User: The target is a Rap1a immunity protein domain-containing protein from Rhodobacterales: MAVTGLAICPQVSLAEGFTGKDFSAWPVESQDSFIQTSVTMAGVVLTQLQPEKSTCIDKWYIGEGRRAERDAYIRETIIAYSNFHPSGTLLAILVEACGSLK

The starting binder is a nanobody, numbered sequentially along its chain: QVQLVESGGGLVQAGDSLTLSCAASGRTISNYHMGWFRQHPGKEREFVASIGSVTGRTYYADSVKGRFTISRDDVKNMVYLQMNSLKPEDTAVYYCAAIPLPRFYGGGRLSDYWGQGTQVTVSS

The two are predicted to dock like this:
């Protein structure tokens, strides 16, 4: 009995979504833009919902002249978690820095 | 948990080179984003250089690009900063830092780990 090869070729790029592996292949300028825009958006959203967390994120990201180091850290962390969505990794970073977002 | 000890600082002349070392203990640095920061008298600490845990990619403040080189040796649990073409403006206390990767599913805050610092003085 020949086994019918079940070649379920899911549309892997569509089914898996956007991951740290995909992000790592981007030009550096695109990586930087994603990071800066995403941190900014988190802060804007939280101004409406949890202003103290928005303040914490701003201090963490920009304070003590650490913006360039935070960008490097976020980039490297997203790449390290290559199977996770970069926005999920970024959220985990902000939660670790500033506490739970409800 | 992670303890960091800097060494290799000292007094040098402008144009000289110096290598700083950071010895880590307690845990391996393999899961840490490692960095060097410096603090000039009366100022906040500022970023100098960092190196990624997975990629090994290096990052530099504009003021030190082309002159300083960060490296890591995860087997020896060491981080280094090679400082070339030193200027009086590089005079500062230099700190090693270990920045942990976040936990998914974790709920606590994580702190960076810092060494005690080593003085670098560059005379004109």
């Amino acid at each position: 009995m020949a086994v019918t090869g079940l070649a379920i070729c899911p549309q892997v790029s569509l089914a898996e979504g956007f991951t740290g592996k995909d992000f790592s292949a981007w030009p550096v300028e695109s990586q930087d833009s994603f990071i800066q825009t995403s941190v900014t958006m988190a802060g804007v959203v939280l101004t409406q919902l949890q202003p103290e967390k928005s303040t914490c994120i701003d201090k963490w990201y920009i304070g003590e002249g650490r913006r360039a180091e935070r960008d490097a850290y976020i980039r490297e962390t997203i790449i390290a978690y290559s199977n996770f969505h970069p926005s999920g990794t970024l959220l985990a970073i902000l939660v670790e820095a500033c506490g739970s977002l409800k | 948990q992670v303890q960091l000890v800097e060494s290799g600082g000292g007094l040098v002349q402008a144009g000289d080179s110096l290598t700083l070392s950071c010895a880590a203990s307690g845990r391996t640095i393999s899961n840490y984003h490692m960095g060097w920061f410096r603090q000039h008298p009366g100022k906040e600490r500022e970023f100098v250089a960092s190196i990624g845990s997975v990629t090994g990619r290096t990052y530099y403040a504009d003021s030190v690009k082309g002159r300083f080189t960060i490296s890591r040796d995860d087997v020896k649990n060491m981080v280094y900063l090679q400082m070339n073409s030193l200027k009086p403006e590089d005079t500062a206390v230099y700190y090693c830092a270990a920045i942990p990767l976040p936990r998914f599913y974790g709920g606590g805050r994580l702190s960076d780990y810092w060494g005690q610092g080593t003085q670098v003085t560059v005379s004109s």

Where does it sit?

Reply: On a largely helical surface, with CDR2 near target Glu76 and CDR3 across target Tyr73, Thr77, Tyr81 and Glu96. All structures and outcomes here are model predictions, and experiments might disagree.

User: The first step is P102I. This CDR3 proline touches target Thr77, Tyr81, Ala92 and Ile93. What happens?

Reply: Predicted affinity falls sharply. Isoleucine keeps most of those contacts, but binder Arg103 loses its salt bridge and hydrogen bond to target Glu96. In this version of the loop, proline may position its neighbor.

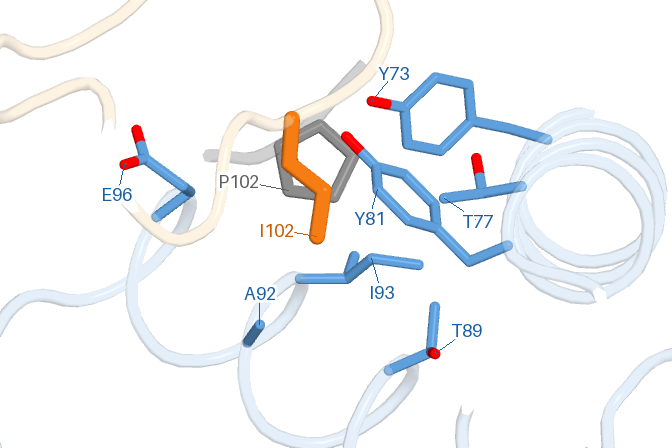
P102I near target Thr77, Tyr81 and Ile93, with the old side chain gray, the new orange and target residues blue. Throughout, dashed lines are the polar contacts of just the one model drawn; the text follows the consensus of the predictions, so the two can differ.

User: What about H33M in CDR1, with I99L and P102R in CDR3? His33 touches target Ala72, Tyr73 and Glu76, Ile99 meets Tyr73, and Pro102 lies against Ile93.

Reply: The design ranks far lower, with no reliable placement. Arginine may suit that partly nonpolar patch poorly, though any of the three could be responsible.

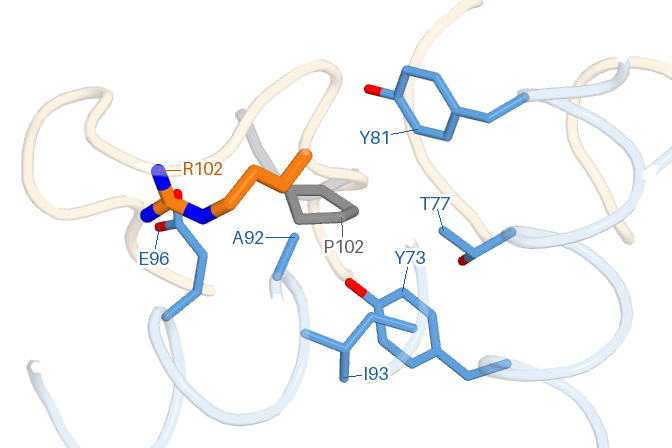
P102R overlaid on the earlier pose, near target Tyr81 and Ile93.

User: And S53R, P102I and R103Q? Ser53 in CDR2 has no stable contact, Pro102 touches target Tyr81, and Arg103 pairs with target Glu96.

Reply: These are predicted to diminish binding greatly, leaving the pose uncertain. P102I alone is already costly, so this says little about the others.

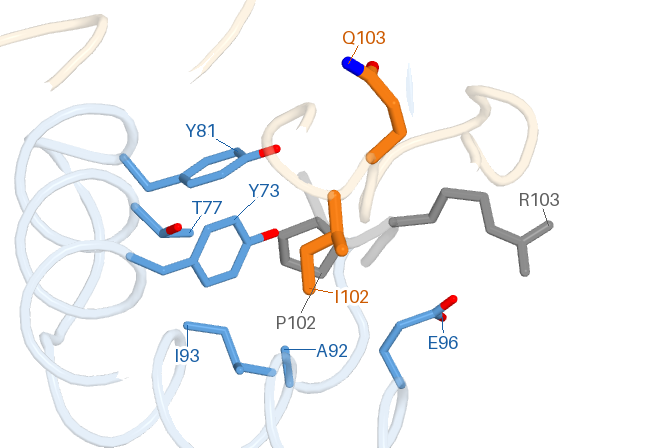
P102I and R103Q near target Tyr81, Ile93 and Glu96.

User: Next are R57H, P102Y and F104L. Arg57 in CDR2 sits near the like-charged target Arg75, while Pro102 and Phe104 both touch target Tyr81 and Ala92.

Reply: Predicted affinity drops steeply, and no dependable pose emerges. Tyrosine's bulk might outweigh any relief from charge repulsion.

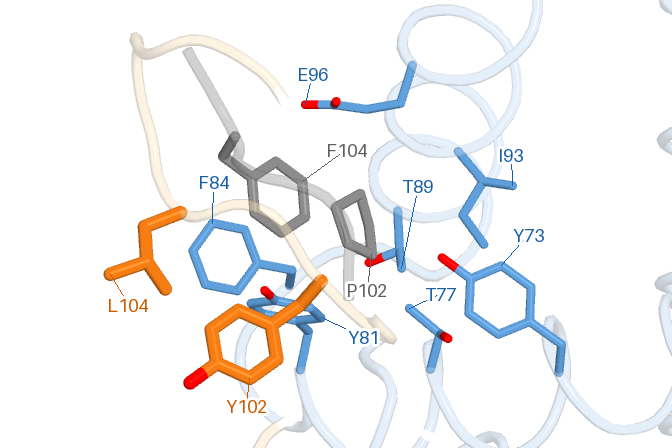
P102Y and F104L overlaid on the earlier pose, near target Tyr81 and Phe84.

User: How about I99G, L101V and G108A, all in CDR3? Ile99 meets target Tyr73, Leu101 meets Thr77 and Tyr81, and Gly108 grazes Glu96.

Reply: The variant ranks far lower and cannot be placed reliably. Glycine at 99 removes a nonpolar contact, one possible cause.

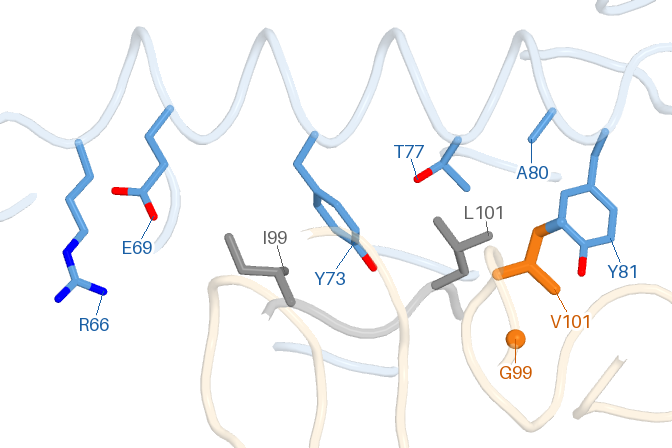
L101V and I99G near target Tyr73, Thr77 and Tyr81.

User: Now S53R, Y59P and F104G. Ser53 lacks a stable contact, Tyr59 in CDR2 hydrogen-bonds to target Glu76, and Phe104 lies against target Tyr81, Phe84, Thr89 and Ala92.

Reply: Predicted affinity rises, making this the best design so far. The pose shifts: binder Arg53 forms a backbone hydrogen bond with target Glu76, Pro59 rests on target Ala68 and Ala72, and Gly104 makes little contact. Binder His33 gains a hydrogen bond to Glu76, and framework Arg45 and Phe47 bond to target Glu64. Shedding two aromatic rings may permit this seating, but no mutation is isolated.

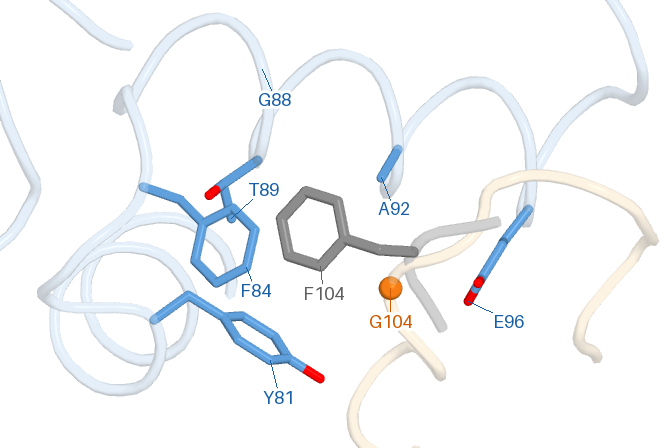
F104G near target Tyr81, Phe84 and Ala92.

User: From that design, what of V54K, P100I and L110Q? Val54 in CDR2 has a backbone hydrogen bond with target Glu76, as CDR3's Pro100 and Leu110 do with target Tyr73 and Glu96.

Reply: It ranks far lower, without a trustworthy pose. Side chains influence backbone shape, so those bonds may be disturbed.

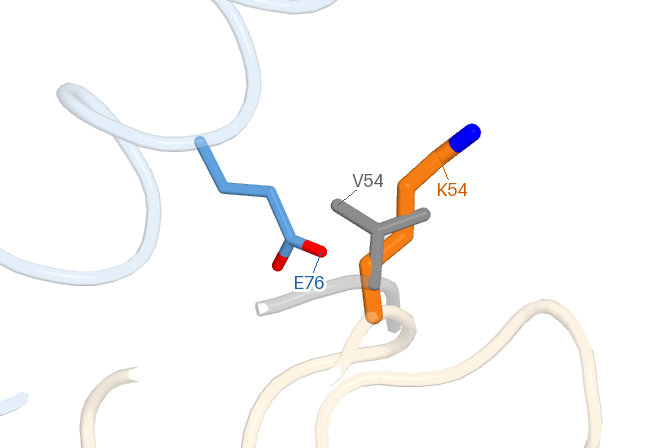
V54K beside target Glu76.

User: And R57S, P100W and R109T? Arg57 now forms a salt bridge with target Asp32, Pro100 bonds to target Tyr73, and Arg109 in CDR3 touches target Cys98.

Reply: Predicted affinity plunges, and the placement is unclear. Serine cannot keep the salt bridge, and tryptophan may distort the loop.

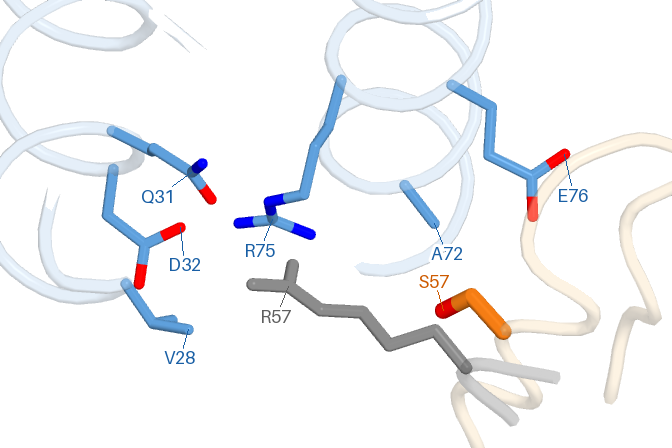
R57S near target Asp32 and Arg75.

User: What does P102I alone do in this background? Pro102 touches target Thr77 and Ile93, with a backbone hydrogen bond to Tyr81.

Reply: It is again predicted to diminish binding greatly. No convincing pose remains; this loop may still depend on proline's rigidity.

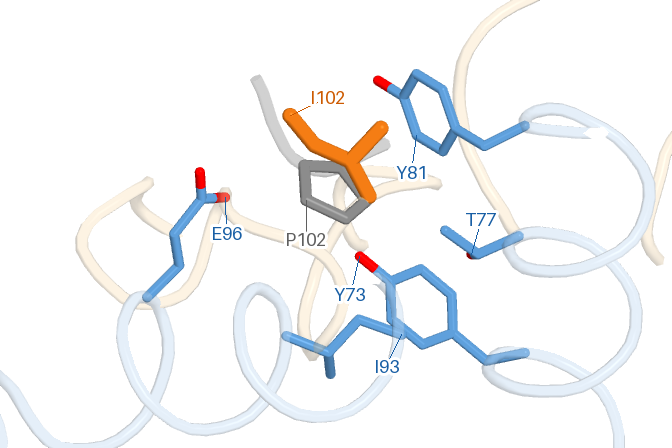
P102I overlaid on the earlier pose, near target Thr77, Tyr81 and Ile93.

User: Consider R53L, R57W and G106K. Arg53 contacts target Glu76, Arg57 pairs with target Asp32, and Gly106 in CDR3 brushes target Val95 and Glu96.

Reply: That ranks far lower, with an unresolved pose. Removing two positive charges beside acidic target residues is a plausible cause.

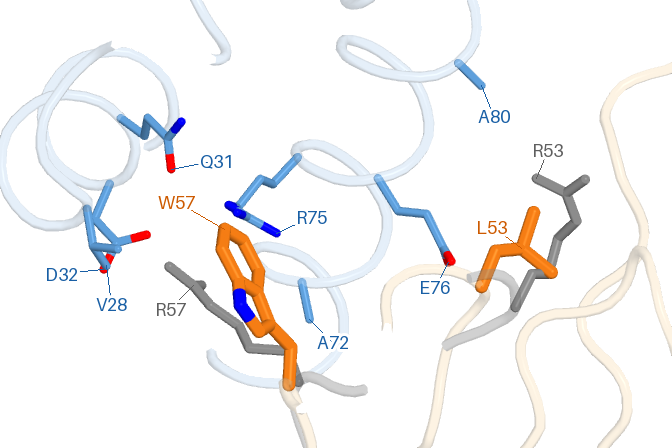
R57W and R53L overlaid on the earlier pose, near target Asp32 and Glu76.

User: What about V54I, R109T and L110F? Val54 bonds to target Glu76, Arg109 touches target Cys98, and Leu110 shares a backbone hydrogen bond with target Glu96.

Reply: Predicted affinity falls. Binder Ile54 keeps its bond and reaches target Ala80, but Thr109 loses Cys98, and Phe110 touches Glu96 without the backbone bond. Those losses may outweigh the added packing.

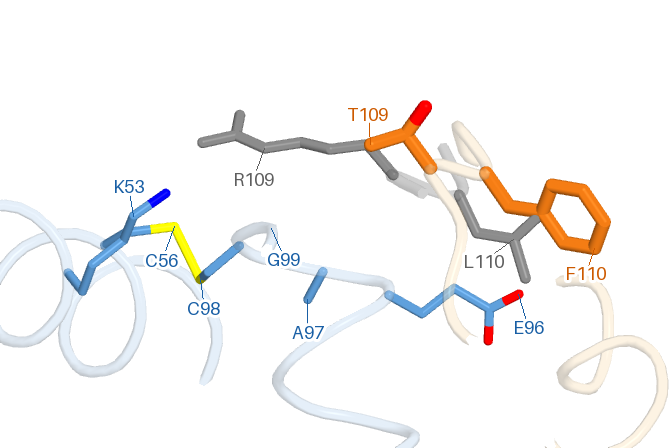
R109T and L110F near target Glu96 and Cys98.

User: Then L101P, where the CDR3 leucine touches target Thr77?

Reply: This is predicted to boost binding and becomes the best design so far. Proline only grazes target Tyr73, so contacts don't explain the gain. Three consecutive prolines may stiffen the loop in a useful shape.

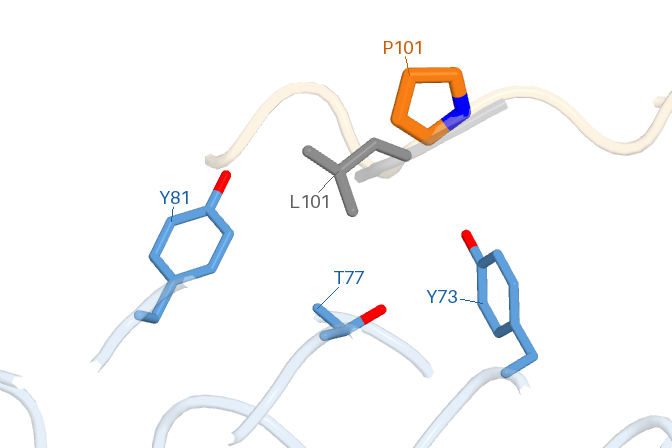
L101P near target Tyr73 and Thr77.

User: Building on that, R57D, Y105N and R109K? Arg57 pairs with target Asp32, Tyr105 in CDR3 skims target Glu96, and Arg109 touches target Cys98 and Gly99.

Reply: The design ranks far lower. The pose shifts, binder Asp57 only brushes target Ala72, Asn105 and Lys109 make no lasting contact, and Val54 loses its bond to target Glu76. Reversing the charge facing Asp32 probably contributes.

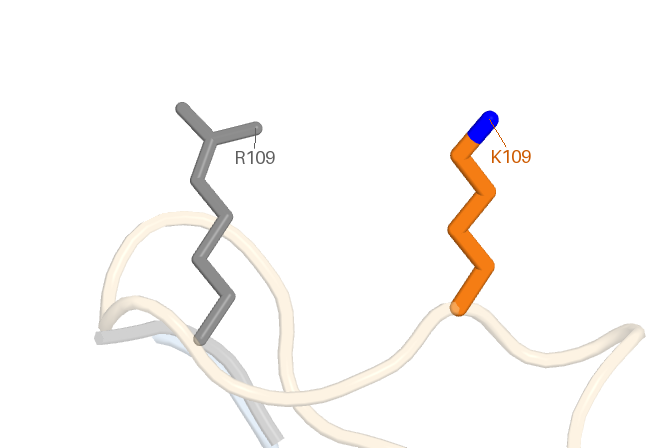
R109K, with the old binder overlaid on the new pose and no target residue close enough to draw.

User: And R57H, P101W and Y105R? Arg57 has that salt bridge, while Pro101 and Tyr105 lightly touch target Tyr73 and Glu96, respectively.

Reply: Predicted affinity falls a long way, with no credible pose. Histidine is shorter and mostly neutral, so probably a poor partner for Asp32, and the loop also loses a proline.

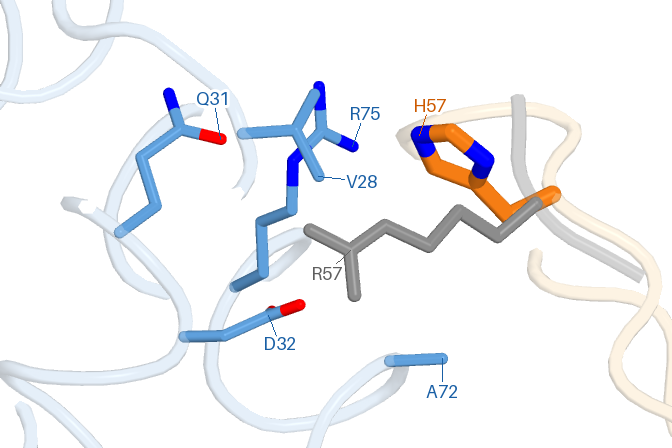
R57H overlaid on the earlier pose, near target Asp32 and Arg75.

User: How do R53G, P59R and Y105I fare? Arg53 bonds to target Glu76, Pro59 rests on target Ala68 and Ala72, and Tyr105 grazes target Glu96.

Reply: They rank far lower, and the placement is uncertain. A long, charged arginine may fit badly against the two alanines.

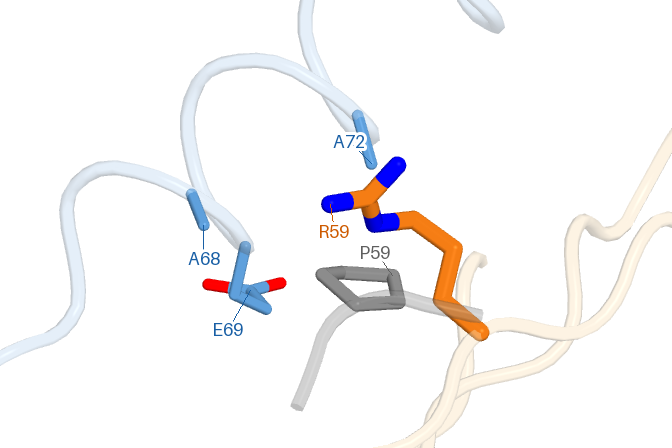
P59R near target Ala68, Glu69 and Ala72.

User: What about P102I with Pro101 beside it? Pro102 now touches target Tyr73 and Thr77.

Reply: Predicted affinity is essentially unchanged, so the mutation is not kept. Isoleucine makes a backbone hydrogen bond with target Tyr73 and touches Thr77, Tyr81, Ile93 and Glu96. Binder Pro101 may now supply the rigidity that made this swap costly before.

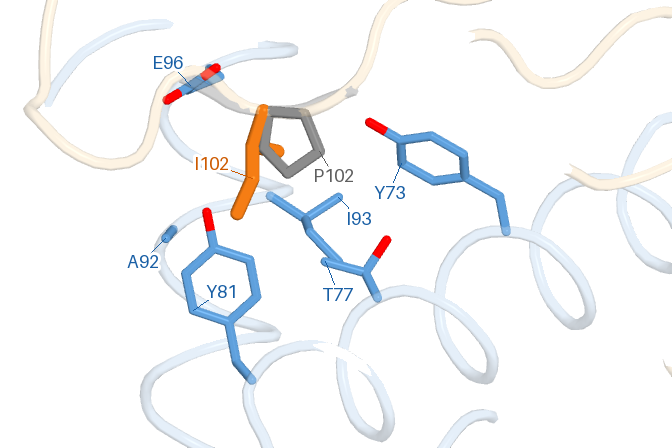
P102I among target Tyr73, Thr77, Tyr81 and Ile93.

User: Now P102E, R103P and L110Y. Pro102 touches target Tyr73 and Thr77, while Arg103 and Leu110 have backbone hydrogen bonds with target Glu96.

Reply: These are predicted to diminish binding severely. Binder Glu102 hydrogen-bonds to target Tyr81, Tyr110 keeps its bond, and Pro103 moves onto the patch around target Ile93, losing its Glu96 bond. Proline lacks a backbone NH, which may explain that loss.

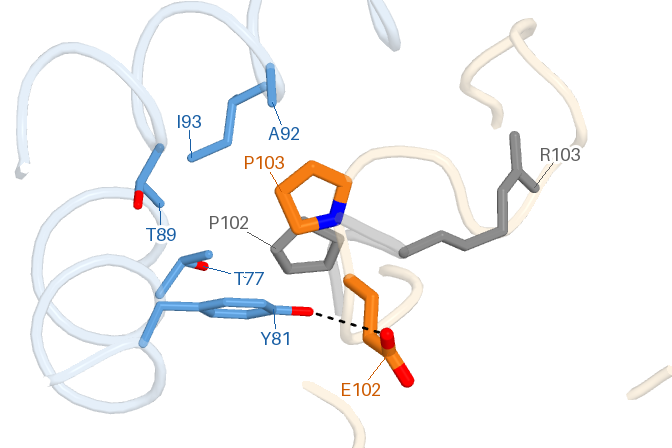
R103P and P102E near target Tyr81 and Ile93, with the old binder overlaid on the new pose.

User: And I99V, P102I and R103Q? Ile99 touches target Glu69 and Tyr73, Pro102 touches Tyr73 and Thr77, and Arg103 bonds to Glu96.

Reply: The design ranks higher and becomes the best so far. Binder Val99 keeps target Tyr73, Ile102 contacts Thr77, Tyr81, Ile93 and Glu96, and Gln103 preserves the backbone bond. Binder Leu110 also gains target Tyr73 and Ala97, suggesting a closer fit. Since P102I alone is neutral here, the gain probably needs at least one of the other mutations.

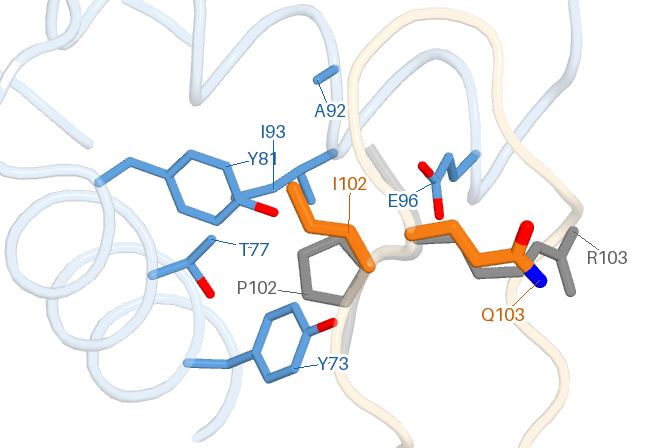
P102I and R103Q near target Tyr81, Ile93 and Glu96.

User: From there, H33W, R53K and G108Y? His33 and Arg53 both hydrogen-bond to target Glu76, and Gly108 brushes target Glu96.

Reply: Predicted affinity drops sharply, without a reliable pose. Two bulky aromatics may crowd the interface, though the cause isn't isolated.

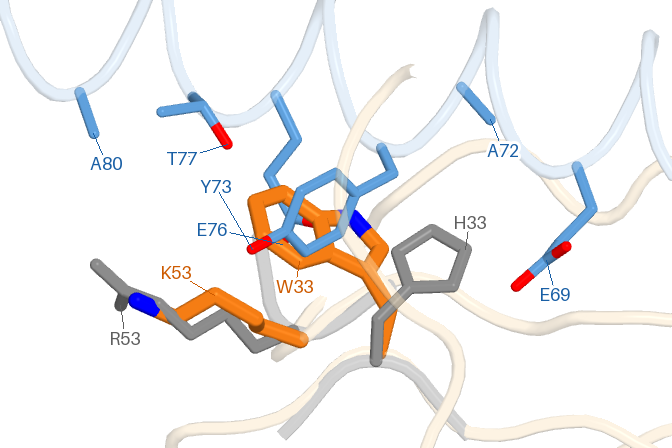
H33W and R53K overlaid on the earlier pose, near target Tyr73 and Glu76.

User: Which design is best overall?

Reply: The one carrying S53R, Y59P, I99V, L101P, P102I, R103Q and F104G, which ranks far higher than the start and has a confidently predicted interface: QVQLVESGGGLVQAGDSLTLSCAASGRTISNYHMGWFRQHPGKEREFVASIGRVTGRTPYADSVKGRFTISRDDVKNMVYLQMNSLKPEDTAVYYCAAVPPIQGYGGGRLSDYWGQGTQVTVSS

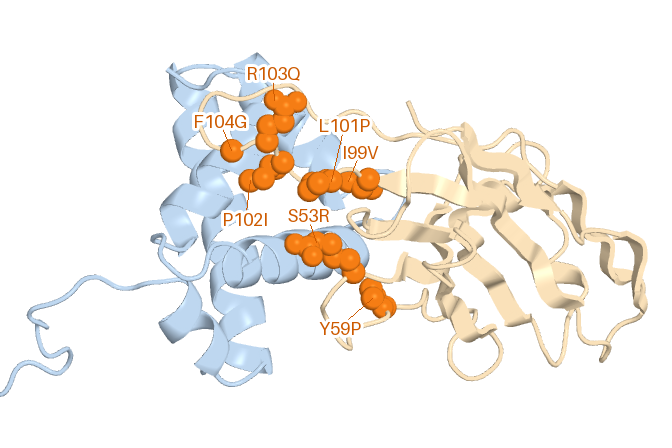
The final complex, target pale blue and binder pale orange, with changed side chains as orange spheres.

User: What does this target want from a binder?

Reply: The predictions favor hydrogen bonds around two target glutamates: Glu76, through binder His33 and backbone bonds at 53 and 54, and Glu96, through backbone bonds at 103, 104 and 110. They favor positive charge at binder 45 and 57, facing target Glu64 and Asp32, and negative charge at 112, facing target Arg66.

Compact nonpolar residues suit binder 59, against the target's alanines, and 99, against target Tyr73. Prolines are favored at 100 and 101, and isoleucine fits 102 only in designs with Pro101.

The predictions discourage replacing binder Arg57, putting charge at 102 or proline at 103, and adding bulky aromatics to CDR3, although all of that evidence comes from combined mutations.